Side-chain replacements in a nanobody against a cytochrome c oxidase subunit

The starting design is a 126-residue nanobody that sits against a largely helical surface of a cytochrome c oxidase subunit from Pentapetalae, mainly through its CDR3 loop. The structures and binding outcomes here are all predictions, with no experimental measurements behind them.

Target: MAEIELKTAPADFRFPTTNQTRHCFTRYIEFHRCVAAKGEESGDCGKFAKYYRSLCPGEWVEKWNEQRESGTFPGPL

Starting nanobody: EVQLVESGGGLVQPGGSLRLSCAASGRTVSTWLLAWYRQAPGKGRELVAGINARGRTKYADSVKGRFTISRDNAKNTLYLQMNSLRPEDTAVYYCAADRFAPISSLNFDEEFMDYWGQGTLVTVSS

Predicted structure:
Amino acid sequence: MAEIELKTAPADFRFPTTNQTRHCFTRYIEFHRCVAAKGEESGDCGKFAKYYRSLCPGEWVEKWNEQRESGTFPGPL
Amino acid sequence: EVQLVESGGGLVQPGGSLRLSCAASGRTVSTWLLAWYRQAPGKGRELVAGINARGRTKYADSVKGRFTISRDNAKNTLYLQMNSLRPEDTAVYYCAADRFAPISSLNFDEEFMDYWGQGTLVTVSS
Repeated sequence: MAEIELKTAPADFRFPTTNQTRHCFTRYIEFHRCVAAKGEESGDCGKFAKYYRSLCPGEWVEKWNEQRESGTFPGPL
Repeated sequence: EVQLVESGGGLVQPGGSLRLSCAASGRTVSTWLLAWYRQAPGKGRELVAGINARGRTKYADSVKGRFTISRDNAKNTLYLQMNSLRPEDTAVYYCAADRFAPISSLNFDEEFMDYWGQGTLVTVSS
């Protein structure tokens, strides 16, 4: 999975490219860091929410949300 | 394809009760942020109540103590129990869902709701 996940596949989020994966993942991280610093209902975090919602496949976000809840999220959060 | 279908609306006298249901299909919604909105004639759409995946809830001040939101993940269904109904509760009630919200979010901004039902009419009149 790791080597395949690092390869680019045109317009197919089931085989995420390195750029797509990192772009989406970075925006997801930015949102949650903003919420930790400023609170979920701050207007400043709404822009970051829009970013990851527009870039990320829904299945990834659902999985990451579950992983954060269970403490198994692989990112720096 | 995800669909949300509301049911349970109708005509009821003031002081009466109704229970609205929202059946989700196409996907399991157990980890999604779910909400009820309503739109009265000539007014904007407003949040009535929301519930996150952990079961935490938020209510509009106008319905606190009278309405109860709940979810049954085994049935993939959202509910709104409406008690002590008043004429000002007359509206079309919409089920909405946010697939992307964090599990413990209490942010029910209408802007982030990705899925909407067609609505069910509740009329409270003597």

Numbering runs sequentially along each chain, not by an antibody scheme. In the binder's CDR3, Phe100 lies against target Arg53, Gly58 and Val61, while Asp98 and Glu111 pair with target Arg53 and Lys50. Binder Arg27, Arg54 and Arg99 face an acidic stretch formed by target Glu59, Glu62 and Glu69. Each step is made on the best design so far, which I call the template.

Here's my read on step 1, arginine 99 to tyrosine with isoleucine 103 to methionine: probably a loss in predicted affinity. Tyr99 still touches target Gly58 and Glu62 but gives up the salt bridges to Glu59 and Glu62. Met103 trades target Asn65 for Glu66, and contacts around target Glu40 rearrange. The missing charge is a reasonable suspect, though neither replacement is tested alone.

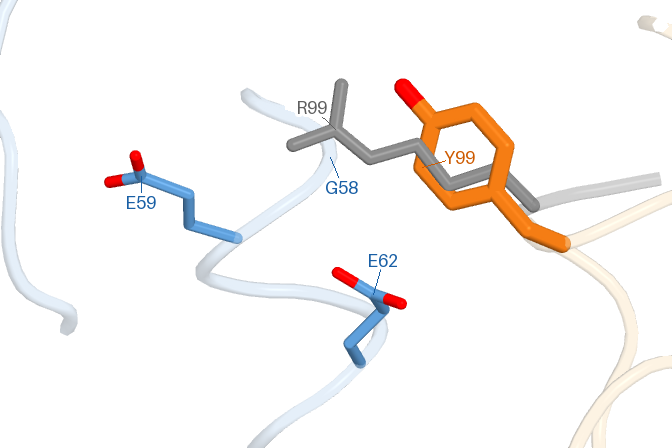
Arginine 99 to tyrosine, with the old side chain gray, the new one orange, and target Gly58, Glu59 and Glu62 blue. Only one of the repeated predictions is pictured each time, with dashes for its possible hydrogen bonds; a bond that most other predictions lack is treated as absent in the text.

In step 2 the binder is changed by proline 102 to threonine and phenylalanine 112 to glutamine. What follows for predicted binding is severe impairment. Pro102 rests on target Phe31 and His32, and Phe112 on target Ala49, Lys50 and Arg53. The variant cannot be placed reliably, so I can only infer that polar side chains serve these packing sites poorly.

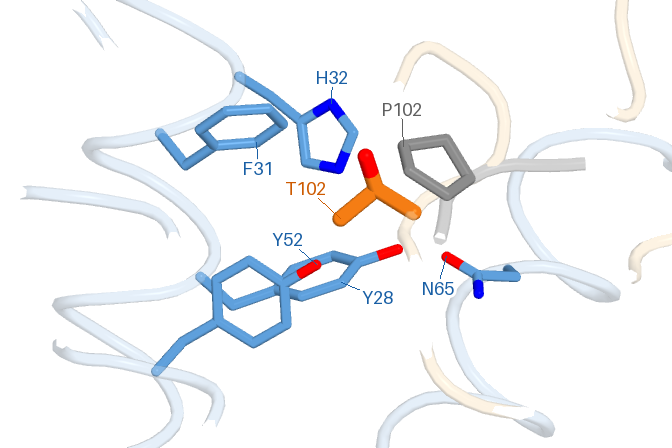
Proline 102 to threonine, near target Tyr28, Phe31, His32, Tyr52 and Asn65.

The binder bearing asparagine 107 to phenylalanine, step 3, is predicted to underperform the template. Asn107 lies against target Glu40, and no dependable pose emerges for Phe107. A bulky nonpolar ring may be a poor neighbor for that carboxylate.

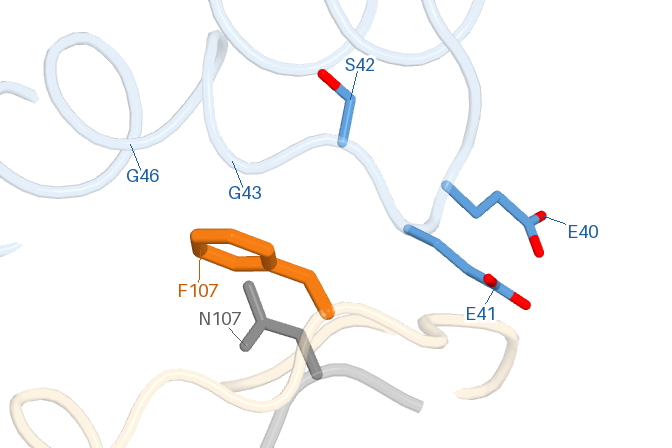
Asparagine 107 to phenylalanine, near target Glu40, Glu41 and Ser42.

My read on step 4, aspartate 98 to asparagine with arginine 99 to serine: probably a large loss in computed affinity. Both replacements remove charges used in salt bridges, from Asp98 to target Arg53 and from Arg99 to target Glu59 and Glu62. That plausibly explains the drop, but the variant's placement is uncertain and I can't divide the blame.

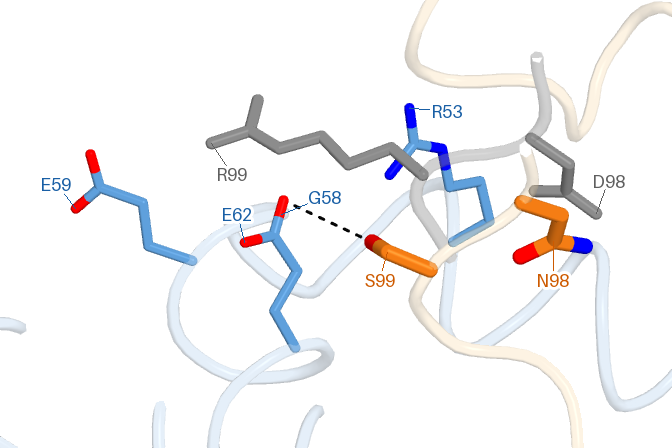
Aspartate 98 to asparagine and arginine 99 to serine, with target Arg53, Gly58, Glu59 and Glu62.

Step 5 changes phenylalanine 112 to aspartate and aspartate 114 to asparagine, and the expected result is impaired binding. Binder Asp114 has no consistent target contact, whereas Phe112 covers target Ala49, Lys50 and Arg53. I suspect the lost ring, since lysine and arginine offer hydrocarbon stems to pack against, but there is no trustworthy structure to check.

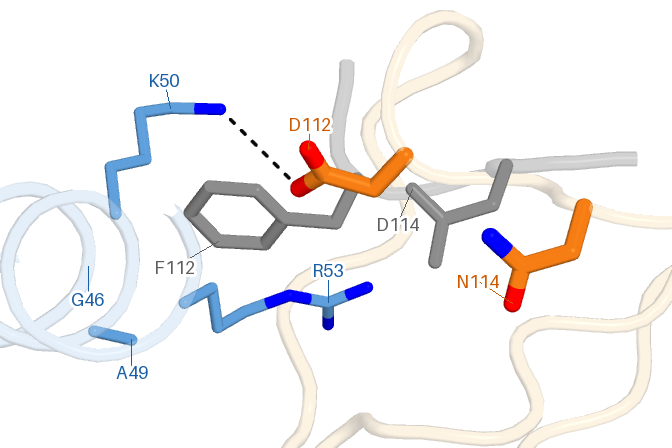
Phenylalanine 112 to aspartate and aspartate 114 to asparagine, with target Ala49, Lys50 and Arg53.

With glutamate 111 to tyrosine, the step 6 binder falls behind the template in the predictions. Glu111 forms a salt bridge with target Lys50, which a neutral tyrosine cannot reproduce. That is a likely cost, although where the new ring goes is unresolved.

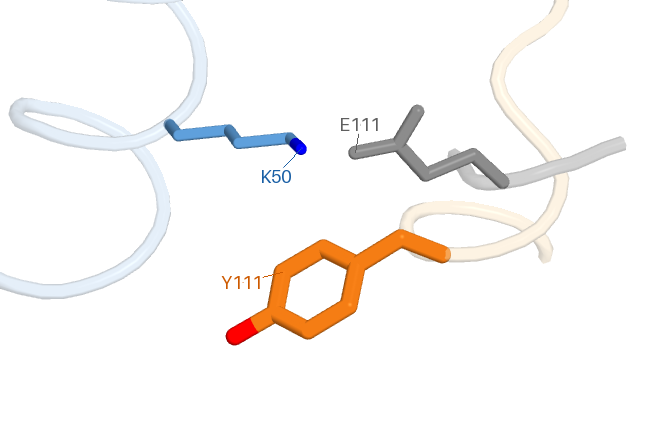
Glutamate 111 to tyrosine, beside target Lys50.

Here's how I read step 7, serine 105 to aspartate: probably a steep fall in predicted affinity. Ser105 hydrogen bonds to target Glu40. The variant has no reliable pose, but swapping a hydroxyl donor for a negative charge beside a glutamate could well turn attraction into repulsion.

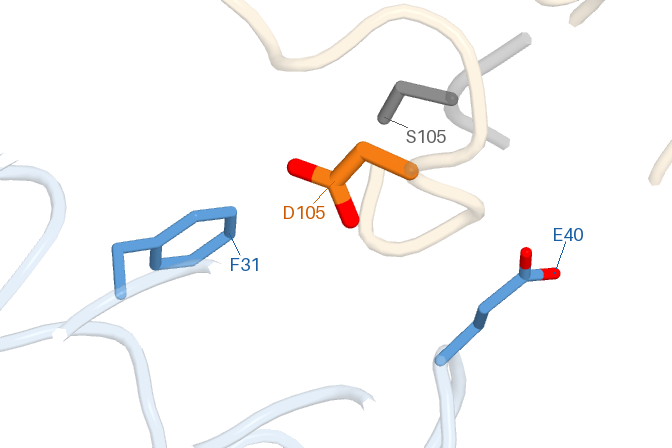
Serine 105 to aspartate, with target Phe31 and Glu40.

For step 8 the binder is changed by tryptophan 32 to aspartate and glutamate 111 to aspartate. Modelled binding suffers badly. Trp32, in CDR1, hydrogen bonds to target Glu62, which an aspartate might repel. Asp111 keeps its charge but has less reach toward target Lys50. Either could matter, and the complex is too uncertain to say which.

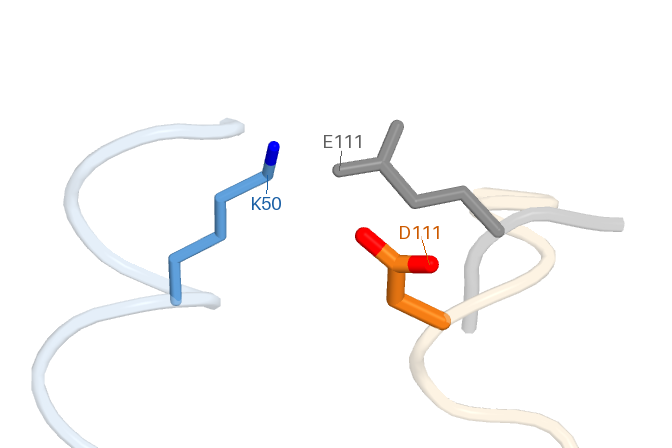
Glutamate 111 to aspartate, beside target Lys50.

The binder bearing isoleucine 103 to proline and phenylalanine 112 to aspartate, step 9, is computed to do worse than the template. Ile103 normally leans on target Asn65 and Glu69, and Phe112 on the helix carrying target Lys50. Both packing sites may suffer, though the variant finds no convincing position. The starting design remains the template.

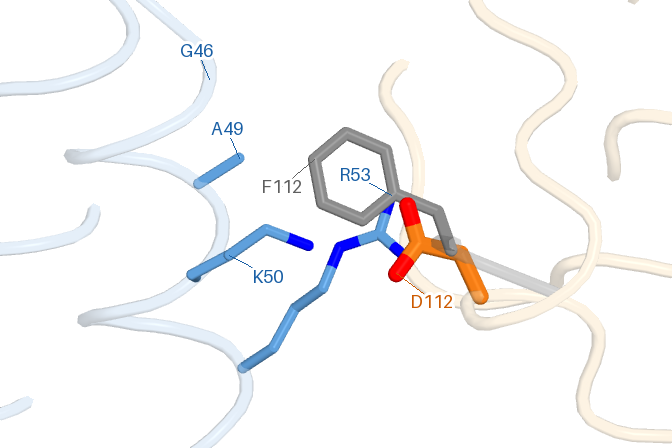
Phenylalanine 112 to aspartate, with target Gly46, Ala49, Lys50 and Arg53.

My read on step 10, asparagine 107 to arginine: probably a gain in predicted affinity. Old and new side chains both lie against target Glu40, so the contacts alone don't explain it. My inference is that a positive charge suits the acidic neighborhood of target Glu40 and Glu41. Arg107 goes into the template.

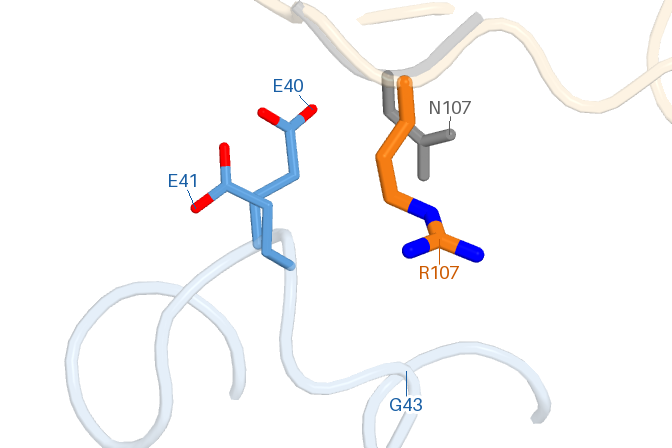
Asparagine 107 to arginine, near target Glu40, Glu41 and Gly43.

Step 11 changes isoleucine 103 to proline by itself, and what follows is weaker predicted binding. Pro103 touches target Asn65 and Glu69 just as isoleucine does, so no lost partner accounts for this. Proline restricts the backbone and offers less side chain, either of which might worsen the fit. Ile103 stays.

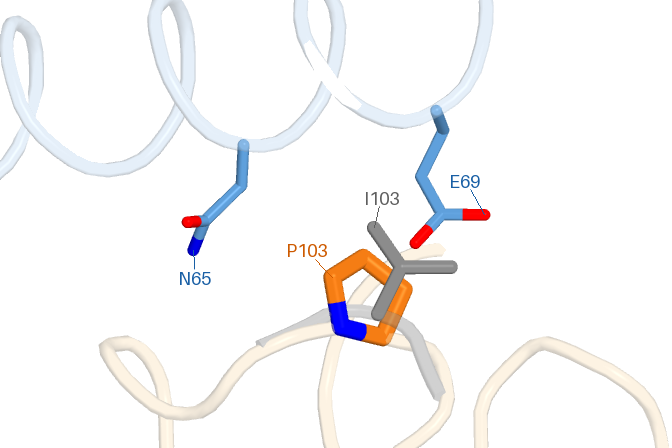
Isoleucine 103 to proline, against target Asn65 and Glu69.

The step 12 binder, bearing leucine 33 to glycine and phenylalanine 100 to methionine, is predicted to outperform the template. Position 33, in CDR1, has no steady target contact either way. Met100 keeps the packing on target Arg53, Gly58 and Val61 and the backbone hydrogen bond to Tyr52. It also regains a backbone bond to target Asn65, present at the start but absent from the template. Flexible methionine may settle in better, or Gly33 may help indirectly. Both are carried forward.

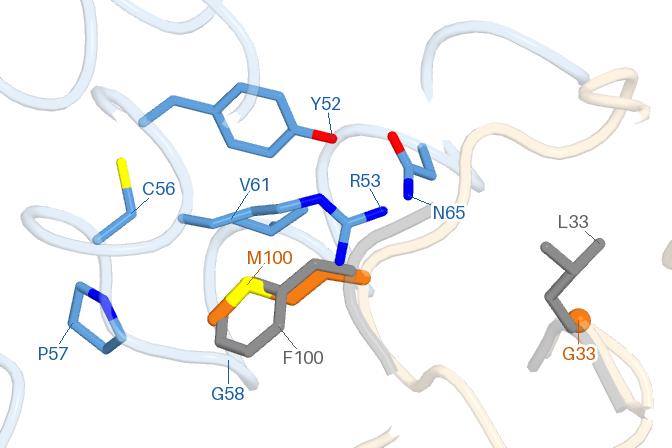
Phenylalanine 100 to methionine and leucine 33 to glycine, with target Tyr52, Arg53, Gly58, Val61 and Asn65.

Here's my read on step 13, serine 105 to arginine with phenylalanine 112 to tryptophan: probably a large loss in modelled affinity. In place of serine's hydrogen bond, Arg105 lies against target Phe31 and Glu40 and bonds to the backbone of Gly39, Glu40 and Ser42. Trp112 keeps phenylalanine's partners. These contacts don't obviously explain the loss, though binder Leu106 and Arg107 shift theirs, suggesting that extra bulk disturbs the loop.

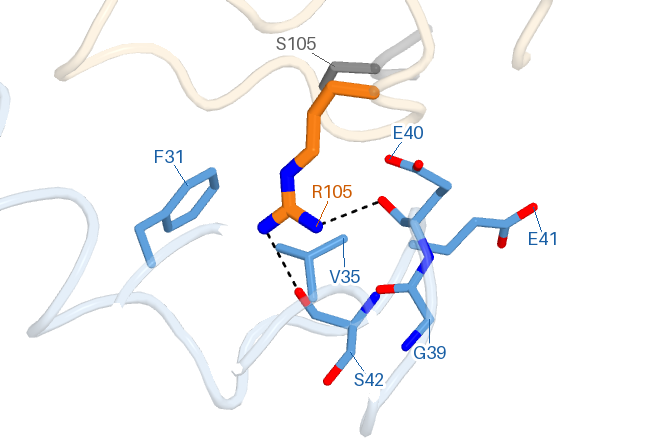
Serine 105 to arginine, with target Phe31, Gly39, Glu40 and Ser42.

In step 14 the binder is changed by serine 104 to asparagine, with no net effect on predicted binding. Neither side chain holds a lasting contact with the target, which fits a tolerant CDR3 position. The template is unchanged.

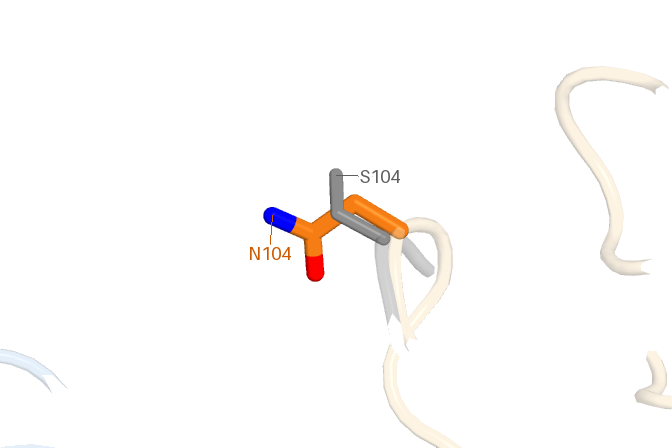
Serine 104 to asparagine, with no target residue near enough to draw.

The binder bearing arginine 107 to asparagine and phenylalanine 112 to aspartate, step 15, is expected to fall far short of the template. Position 107 lets go of target Glu40. Asp112 gains a salt bridge with target Arg53 but loses the packing on Ala49 and Lys50. Elsewhere, binder Met100, Pro102 and Ser105 lose their links to target Asn65, His32 and Glu40, respectively. The new charge pair apparently cannot offset this wider loosening.

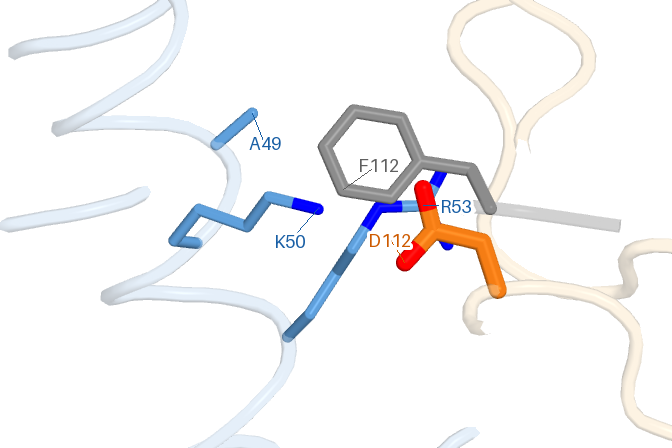
Phenylalanine 112 to aspartate, beside target Ala49, Lys50 and Arg53.

My read on step 16, alanine 53 to glycine with serine 104 to asparagine: probably a gain in computed affinity. Binder position 53, in CDR2, has no steady target contact before or after, and Asn104 only grazes target Glu40. Packing on target Glu66 passes from binder Thr31 to Ile103. Since Asn104 alone is neutral on this same template, the glycine seems to matter, alone or in combination, perhaps by letting the loops adjust. Both join the template.

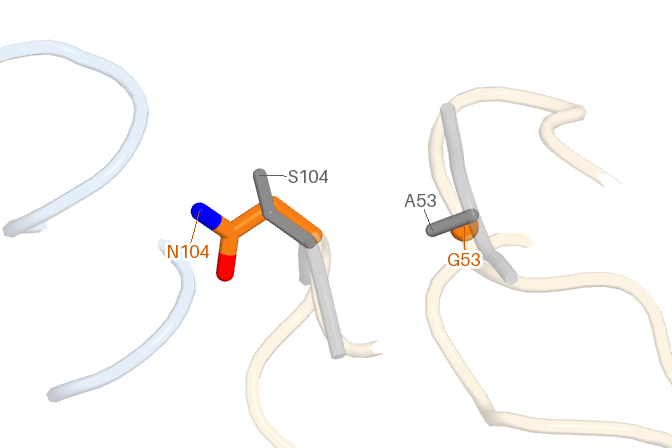
Alanine 53 to glycine and serine 104 to asparagine, with no target residue close enough to show.

Step 17 changes arginine 107 to asparagine and phenylalanine 112 to tyrosine. What follows for predicted binding is no real difference. Asn107 stays against target Glu40 without arginine's hydrogen bond to its backbone, Tyr112 keeps only target Arg53, and binder Ile103 leaves target Glu66. The thinner contacts don't explain the tie, but comparison with step 15 suggests that position 112 accepts tyrosine more readily than aspartate. Neither replacement is kept.

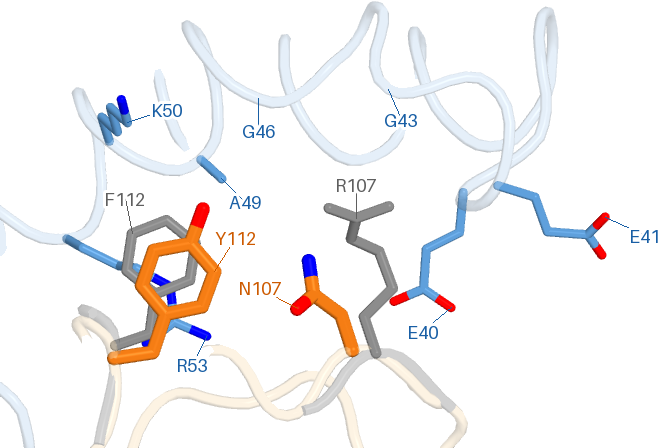
Arginine 107 to asparagine and phenylalanine 112 to tyrosine, with target Glu40, Ala49, Lys50 and Arg53.

The best of the series is the step 16 design, which carries Gly33, Gly53, Met100, Asn104 and Arg107. It is predicted to bind far better than the start, with a confidently modelled interface.

Final nanobody: EVQLVESGGGLVQPGGSLRLSCAASGRTVSTWGLAWYRQAPGKGRELVAGINGRGRTKYADSVKGRFTISRDNAKNTLYLQMNSLRPEDTAVYYCAADRMAPINSLRFDEEFMDYWGQGTLVTVSS

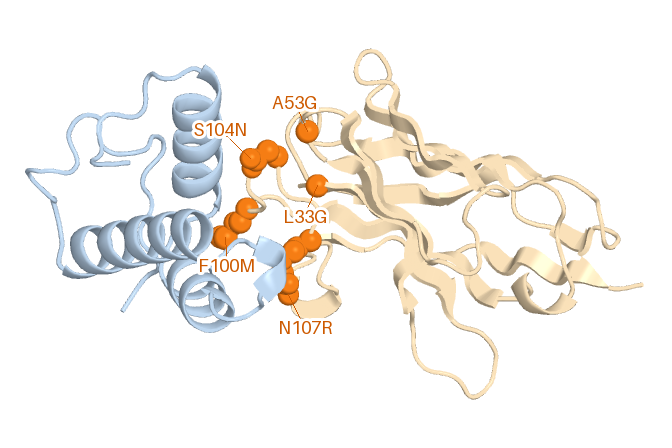
The whole final complex, with the target pale blue, the binder pale orange, and side chains that differ from the start as orange spheres.

Against this target, the predictions favor a binder that matches charge patch by patch. Arginines at binder positions 27, 54 and 99 face target Glu62 and Glu69, supported by a hydrogen bond from Trp32, while binder Asp98 and Glu111 answer target Arg53 and Lys50. Of these, only Glu111 is tested alone, and Arg27 and Arg54 are never varied.

They also favor nonpolar packing along CDR3: methionine at 100, whose backbone bonds to target Tyr52 and Asn65, proline at 102, isoleucine at 103, and phenylalanine or perhaps tyrosine at 112. Near target Glu40, the preference is for a small hydrogen bond donor at 105 and a polar, ideally positive, side chain at 107. Glycines at binder positions 33 and 53 accompany predicted gains, though only in paired replacements.

What the predictions discourage is removing salt-bridging charges, placing an acid at 105, or putting phenylalanine at 107 or proline at 103. Every variant with aspartate at 112 fares worse, as does enlarging 105 and 112 together, so a new salt bridge or hydrogen bond is not enough reason to expect tighter binding.